User: The target is a peptidase A2 domain-containing protein from unclassified Candidatus Omnitrophota, possibly just one domain of it: MTLLRIPYCQISTSQLPFQKHKNLPFLKVGLQNHNSQAVKLVAFIDTGAQWCLFSKSYAKILGIHDYKSGVPILISGIGGNVPQNTAYFHDLTLAIFNDQKHPNYKDAVKIDTKVGFLEKDIGVAGILGVYGFLDHFKFIANIPQQYFEIEYLF

The starting binder is a nanobody: QVQLVESGGGLVQAGGSLRLSCAASGFTSSPKSMAWYRQAPGKEREWVAAIQVISGSTRYADSVKGRFTISRDNAKNTVYLQMNSLKPEDTAVYYCNVRAFSLDTGYENYWGQGTQVTVSA

The predicted pose of the binder on its target:
């Protein structure tokens, strides 16, 4: 089982939908459909999120004609006035690349799971939450040294 | 009601082979991964092998890689562990594990009762 040490990512938002100067644990991952459609994306690890959630724009790339064909779940925001969002859940494979610089599906850790496509965009490509990611990995945050580590325990 | 029933354990000489089976029944949600774990007396339960149902991806602990093969029956919720070139160090109770995703309750872990594998020198 391979331990990965990954630097925290500081991202300028001038070219991306992310906020400027974020120190977030970003991880390059793949989503795969059983029919061989796949996409690579950069998602952030969120220990406060229950679900793995992704931009709806990836559904068509993955051969999912209508992202709303998935099972709908209301995703509640923090605070009473935060607008609700709906995620539509589909069976997909989450691929975690052993080499973050040169991603390769052949040696990736693959987890068959359910992921949600969000009706309303949230400014990131994806969120890696408890179910389907953190429940398969030991996650160590080292903010003083500006890296995190993940280790597949399954 | 979910049930996991292991079978195929027994006593075998070093260098021999065994095939473990785990029959899964009673799932209302699709199983997403199936795995084998083992526990020797006085030791923590350790992961041995896993298979992802949709992708078909398999993974093995380093101690069994090349000797053990996990597979499943494409018509049944049954997972197998073919154990070849067995060593005395493989002696343990082998447990079937199924992790199933439920949107109502999240991931659910199910464990079998275990089957004894004893490898004599």
């Amino acid at each position: 089982m391979t331990l990965l040490r990954i630097p925290y990512c500081q991202i300028s938002t001038s070219q991306l939908p992310f906020q400027k100067h974020k120190n977030l644990p970003f991880l390059k991952v793949g989503l795969q459909n059983h029919n061989s459609q796949a996409v690579k994306l950069v998602a952030f690890i969120d220990t406060g999120a229950q679900w793995c959630l992704f931009s709806k724009s990836y559904a068509k790339i993955l051969g999912i004609h209508d992202y709303k064909s998935g099972v709908p779940i209301l995703i509640s925001g923090i605070g009473g006035n935060v607008p609700q969002n709906t995620a539509y859940f589909h069976d997909l494979t989450l691929a975690i690349f052993n080499d973050q610089k040169h991603p390769n599906y052949k040696d990736a850790v693959k987890i068959d799971t359910k992921v949600g496509f969000l009706e309303k965009d949230i400014g990131v490509a994806g969120i890696l939450g408890v179910y389907g990611f953190l429940d398969h990995f030991k996650f160590i945050a080292n903010i003083p040294q500006q890296y995190f580590e993940i280790e597949y325990l399954f | 009601q979910v049930q996991l029933v292991e079978s195929g354990g027994g006593l075998v000489q070093a260098g021999g082979s065994l095939r473990l089976s785990c029959a899964a029944s009673g799932f209302t949600s699709s199983p997403k991964s199936m795995a084998w774990y083992r526990q020797a007396p006085g030791k923590e339960r350790e992961w041995v092998a896993a298979i992802q149902v949709i992708s078909g991806s398999t993974r093995y602990a380093d101690s069994v890689k090349g000797r053990f093969t996990i597979s499943r029956d494409n018509a049944k919720n049954t997972v197998y562990l073919q154990m070849n070139s067995l060593k005395p160090e493989d002696t343990a109770v082998y447990y079937c594990n199924v992790r199933a995703f439920s949107l109502d309750t999240g991931y659910e872990n199910y464990w079998g009762q275990g089957t004894q594998v004893t490898v004599s020198a």

Where do they meet?

Reply: The nanobody's CDR2 loop lies against the target strand running from Val109 to Lys114. CDR3 covers the target's Trp51, Val71, Phe89 and Tyr131 and reaches helical Asp135 and His136, while framework residues meet the target's last residue, Phe154. Numbering is sequential along each chain, not an antibody scheme. All structures and binding effects here come from computation, not measurement.

User: Each variant edits the working design, the best so far. What does changing the binder's isoleucine 54 to leucine do?

Reply: Predicted affinity is much lower. In CDR2, Ile54 hydrogen-bonds through its backbone to the target's Asp112, and with leucine the model finds no convincing placement for the nanobody. The two side chains are the same size, so shape may be what matters here.

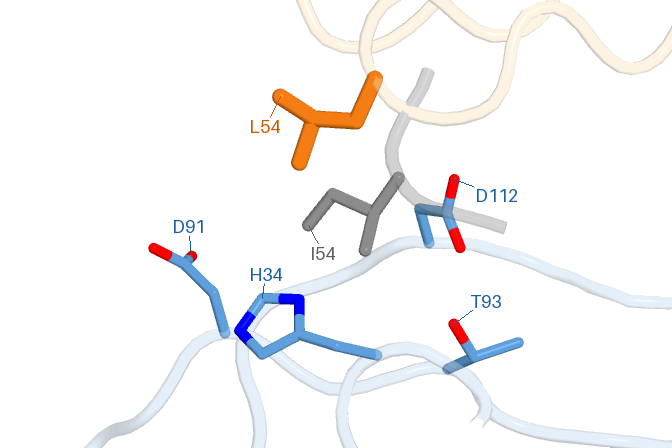
Isoleucine 54 to leucine near target His34, Asp91, Thr93 and Asp112, with the old side chain gray, the new one orange and target residues blue. These views use one predicted model apiece and draw its polar contacts as dashes; the discussion ignores those that don't recur across predictions.

User: And its neighbor, valine 53 to arginine?

Reply: That variant ranks far worse. Val53 only grazes the target's Asp112, and arginine leaves the binding position uncertain. A positive charge near an aspartate sounds attractive, but this loop may have no room for a long side chain.

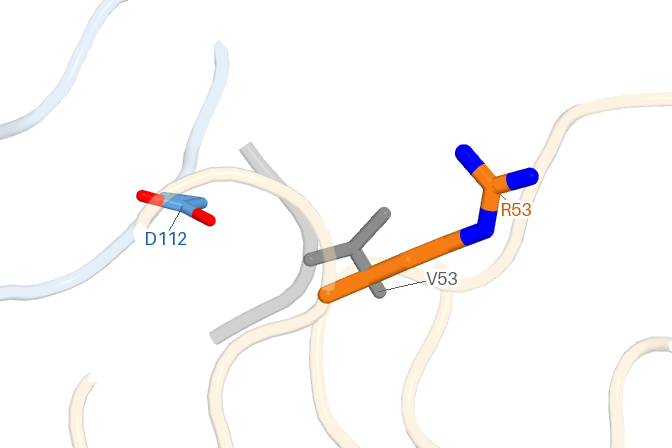
Valine 53 to arginine beside target Asp112.

User: What about serine 55 to glycine, in the same loop?

Reply: Predicted binding is sharply reduced. Ser55 hydrogen-bonds to the target's Asp112 through both backbone and side chain, whereas the glycine variant has no reliable modelled placement. Removing the hydroxyl and loosening the backbone probably undermines that grip.

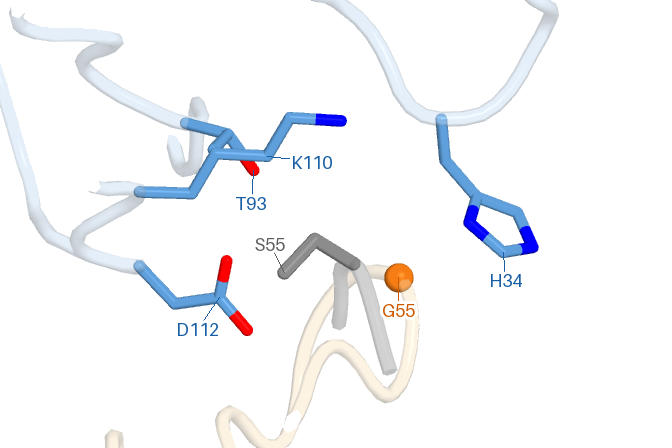
Serine 55 to glycine, overlaid on the earlier design's pose, with target His34, Thr93, Lys110 and Asp112.

User: Over in CDR1, how does lysine 32 to histidine fare?

Reply: It comes out behind in the prediction. Lys32 has no consistent contact with the target, and with histidine the model is unsure how the proteins meet. There is no lost lysine contact to explain the result.

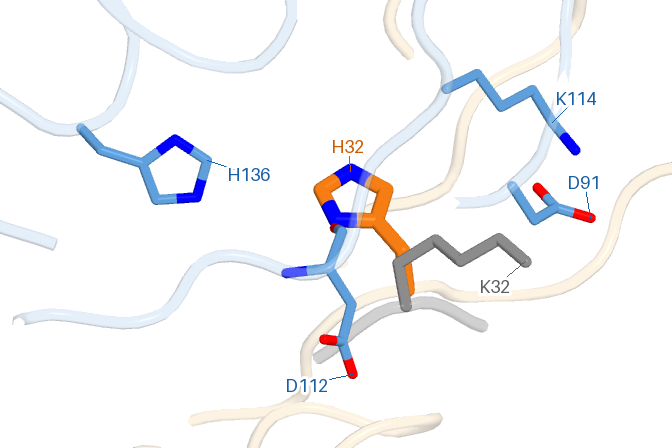
Lysine 32 to histidine near target Asp91, Asp112, Lys114 and His136.

User: In CDR3, what happens with arginine 99 to tyrosine?

Reply: The nanobody is far less likely to bind, by the model. Arg99 hydrogen-bonds to the backbone of the target's Asp135 and rests against Phe154. Tyrosine yields no dependable complex, perhaps because a rigid ring cannot follow arginine's flexible path. The starting sequence remains the working design.

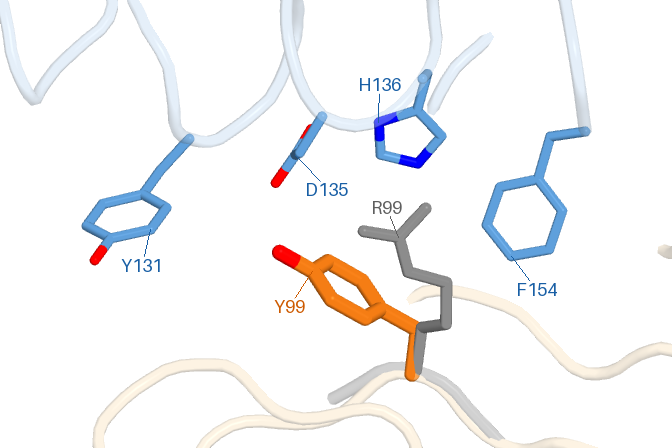
Arginine 99 to tyrosine, overlaid on the earlier design's pose, with target Tyr131, Asp135, His136 and Phe154.

User: How about lysine 32 to methionine?

Reply: Predicted affinity is much higher, and this becomes the working design. Where lysine had no lasting contact, Met32 lies against the target's Asp112, Thr113 and Lys114. A flexible, uncharged, nonpolar chain plausibly settles on this strand better than either lysine or a histidine ring.

Elsewhere, the binder's Arg59 gains a hydrogen bond to the backbone of target Phe154. The binder's Tyr37 loses touch with Phe154, and Arg99 gives up its bond to Asp135.

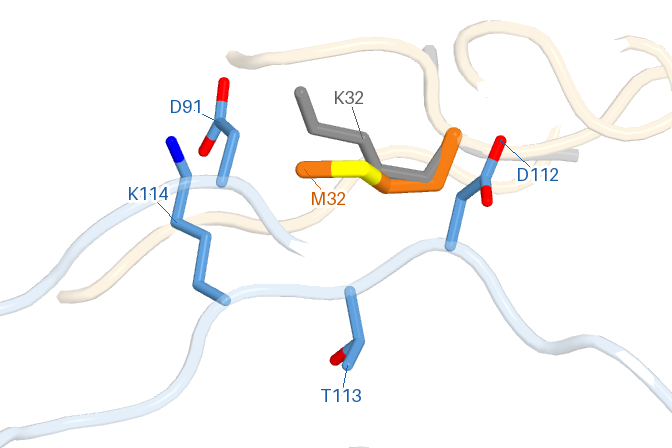
Lysine 32 to methionine with target Asp91, Asp112, Thr113 and Lys114.

User: With Met32 in place, what does glutamate 108 to leucine do?

Reply: Predicted binding is essentially unchanged, and the edit is not carried forward. Neither side chain at this CDR3 position engages the target consistently. The binder's Leu103 picks up target Ile73 while Arg59 loses its bond to Phe154, with no clear net effect.

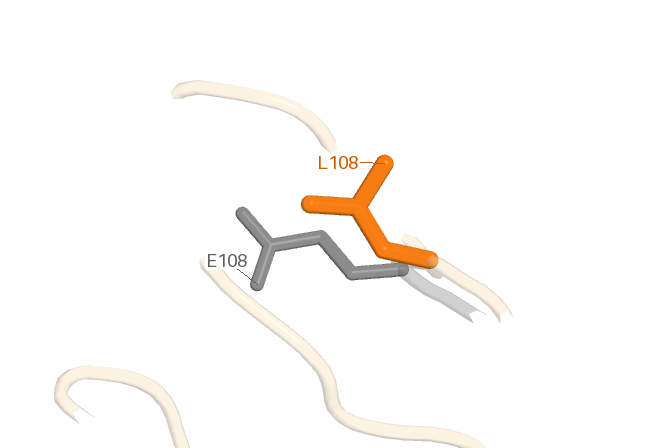
Glutamate 108 to leucine, with no target residue close enough to draw.

User: And glycine 106 to aspartate, also in CDR3?

Reply: It falls far behind in the prediction. Gly106 brushes the target's Tyr131, while aspartate finds no stable partner. Contacts shift around it: the binder's Tyr37 regains Phe154, Arg99 regains Asp135 and Leu103 reaches Ile73, but Arg59 loses its bond to Phe154 and Tyr107 leaves His136. The loop may need glycine's freedom to bend.

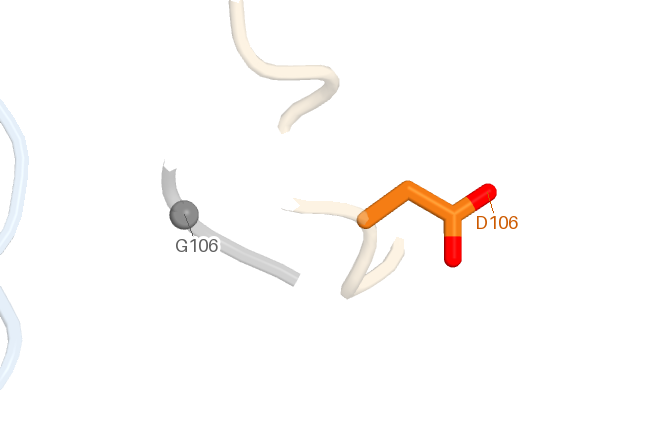
Glycine 106 to aspartate, with the old binder overlaid on the new pose and no target residue close enough to draw.

User: Back in CDR2, what about isoleucine 54 to tyrosine?

Reply: This one ranks worse. In the working design, Ile54 nestles against the target's His34, Asp91 and Asp112. Tyrosine keeps His34 and Asp112, including the backbone hydrogen bond, but loses Asp91. Farther away, the binder's Arg99 gains His136 and Tyr107 loses Asp135. Together with leucine, this suggests a preference for isoleucine's compact shape, branched close to the backbone.

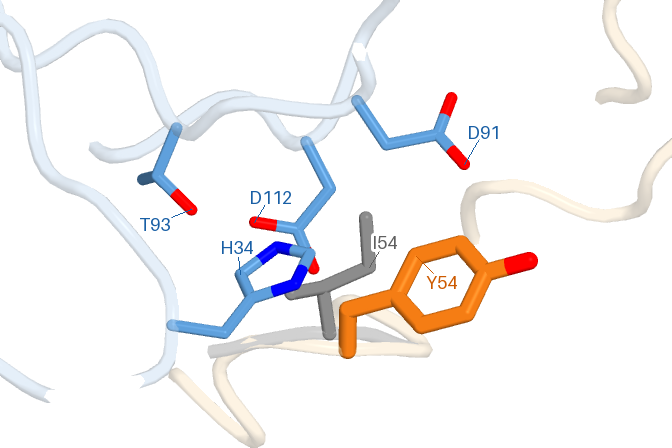
Isoleucine 54 to tyrosine with target His34, Asp91, Thr93 and Asp112.

User: How does glycine 106 to asparagine compare?

Reply: Predicted affinity is lower. Asn106 makes fuller contact with the target's Tyr131 than glycine does and adds a hydrogen bond to target Gln50, so the contacts alone do not explain the drop. As with aspartate, a side chain here may strain the loop, with a charge perhaps costing more.

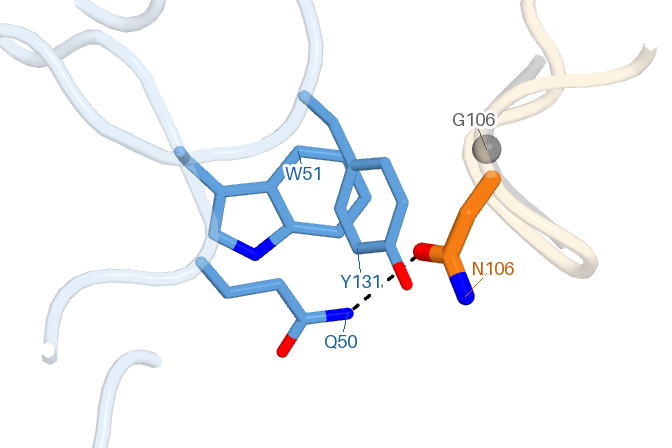
Glycine 106 to asparagine with target Gln50, Trp51 and Tyr131.

User: What does the model make of valine 53 to tryptophan?

Reply: Predicted binding is greatly reduced. Val53 now hydrogen-bonds through its backbone to the target's Asp112, and the tryptophan variant has no trustworthy docked arrangement. Arginine and tryptophan are both much larger than valine, which points to crowding.

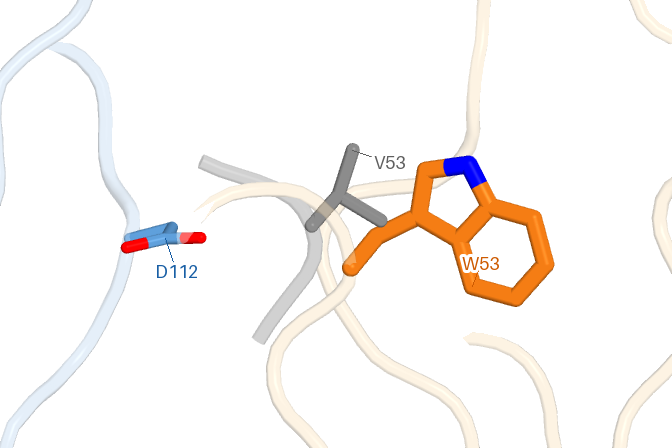
Valine 53 to tryptophan beside target Asp112.

User: And serine 30 to histidine, in CDR1?

Reply: The variant ranks much worse. Ser30 hydrogen-bonds to the target's Lys114, which histidine only skims. The binder's Met32 also loses Lys114, although Tyr37 recovers Phe154. A small hydroxyl seems to meet the lysine's amino group in a way the ring cannot.

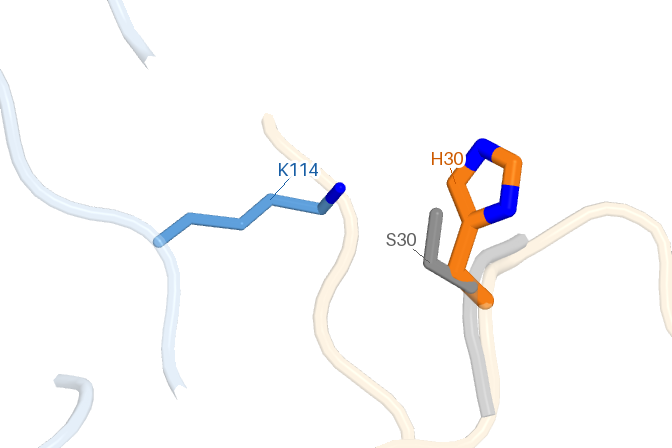
Serine 30 to histidine beside target Lys114.

User: What about phenylalanine 101 to leucine, in CDR3?

Reply: Predicted binding is improved, so Leu101 joins Met32 in the working design. Phe101 touches the target's Trp51, Thr113, Lys114 and Tyr131, and leucine keeps all of these while adding Gly132. The binder's Leu103 gains Ile73, though Arg59 loses its bond to Phe154 and Tyr107 loses His136. The smaller hydrophobic side chain may fit more snugly into this partly aromatic patch.

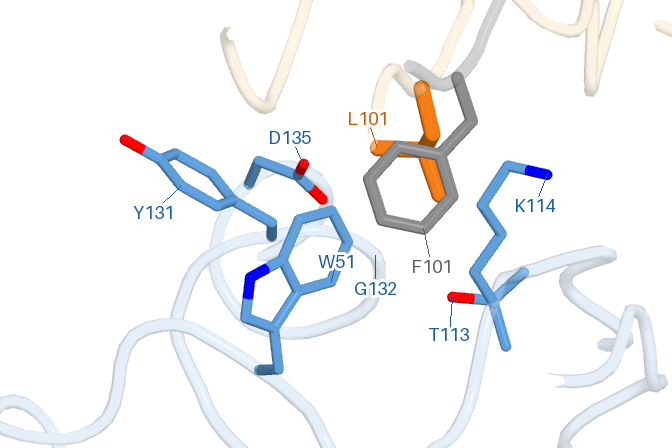
Phenylalanine 101 to leucine with target Trp51, Thr113, Lys114, Tyr131, Gly132 and Asp135.

User: On that background, how does serine 30 to tyrosine do?

Reply: By the model, it is much less likely to bind. Serine's hydrogen bond to the target's Lys114 disappears, and tyrosine forms no lasting contact in its place. The binder's Met32 again loses Lys114, and Leu103 loses Ile73. Tyrosine has a hydroxyl too, but presumably holds it too far out, and both rings tried here seem too bulky.

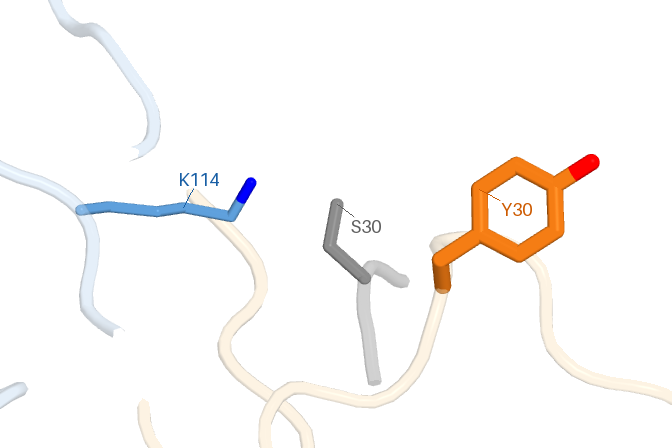
Serine 30 to tyrosine beside target Lys114.

User: And glutamine 52 to histidine, in CDR2?

Reply: Predicted affinity is far lower. Gln52 runs along the target's Lys110, Ile111 and Asp112 and hydrogen-bonds to the Asp112 backbone. With histidine, the model cannot settle on a complex. The shorter, stiffer side chain probably fails to reproduce the amide's reach to that strand.

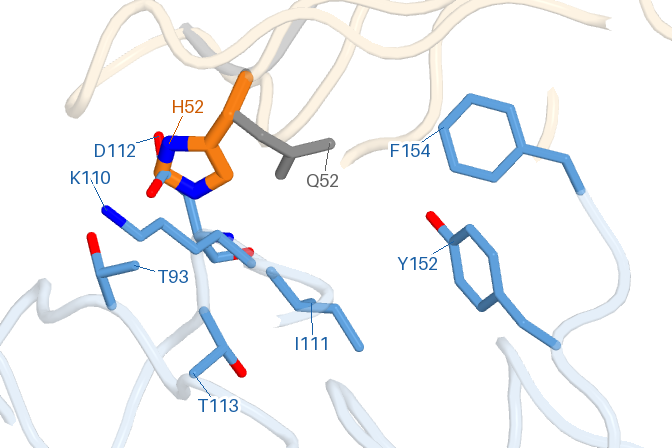
Glutamine 52 to histidine, overlaid on the earlier design's pose, with target Thr93, Lys110, Ile111, Asp112, Thr113, Tyr152 and Phe154.

User: What happens with tyrosine 107 to arginine, in CDR3?

Reply: It comes out ahead in the prediction and becomes the working design. Tyr107 lies against the target's Tyr131 and Asp135, and arginine has the same partners, so the contacts leave the gain unexplained. A positive charge could suit an aspartate and an aromatic ring, but that is only an inference.

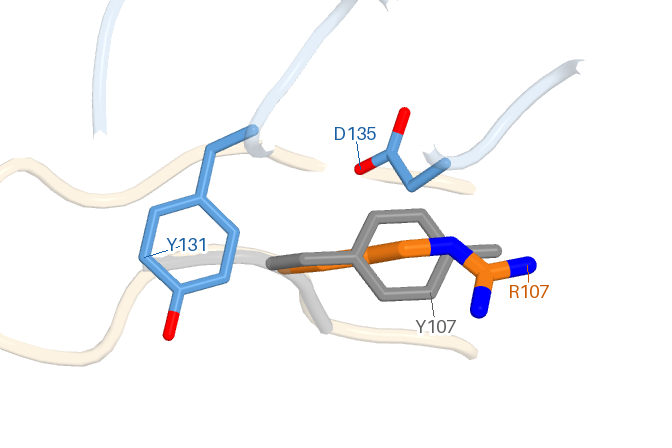
Tyrosine 107 to arginine with target Tyr131 and Asp135.

User: Which design is best overall?

Reply: The one combining lysine 32 to methionine, phenylalanine 101 to leucine and tyrosine 107 to arginine. It ranks far better than the start, and its interface is predicted with confidence.

Its sequence is: QVQLVESGGGLVQAGGSLRLSCAASGFTSSPMSMAWYRQAPGKEREWVAAIQVISGSTRYADSVKGRFTISRDNAKNTVYLQMNSLKPEDTAVYYCNVRALSLDTGRENYWGQGTQVTVSA

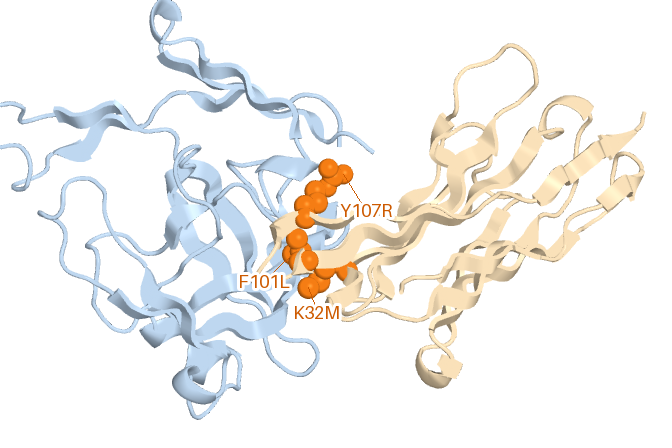
The whole final complex, with the target pale blue, the binder pale orange and side chains that differ from the start as orange spheres.

User: So what does this target want from a binder?

Reply: The predictions favor a close grip on its strand around Asp112. In the binder's CDR2, that means Gln52's amide, a small Val53, a compact branched Ile54 and Ser55's hydroxyl, with all four residues hydrogen-bonding to Asp112 through side chain or backbone. In CDR1, they favor a small Ser30 to meet target Lys114 and a flexible, nonpolar Met32 along the strand.

In CDR3, the model prefers leucine to phenylalanine at 101, against target Trp51 and Tyr131, and arginine to tyrosine at 107, beside target Asp135. It also favors keeping Gly106 and Arg99, while position 108 appears tolerant. The binder's Leu103 covers a hydrophobic patch of Trp51, Val71, Ile73 and Phe89, and its Trp47 and Arg59 meet Phe154, though no variant tests those three positions.

The predictions argue against rings at binder positions 30, 32, 52 and 99, bulk at 53, reshaping 54, removing the hydroxyl at 55, and aspartate or asparagine at 106. Fit appears to count for more than size or an extra contact.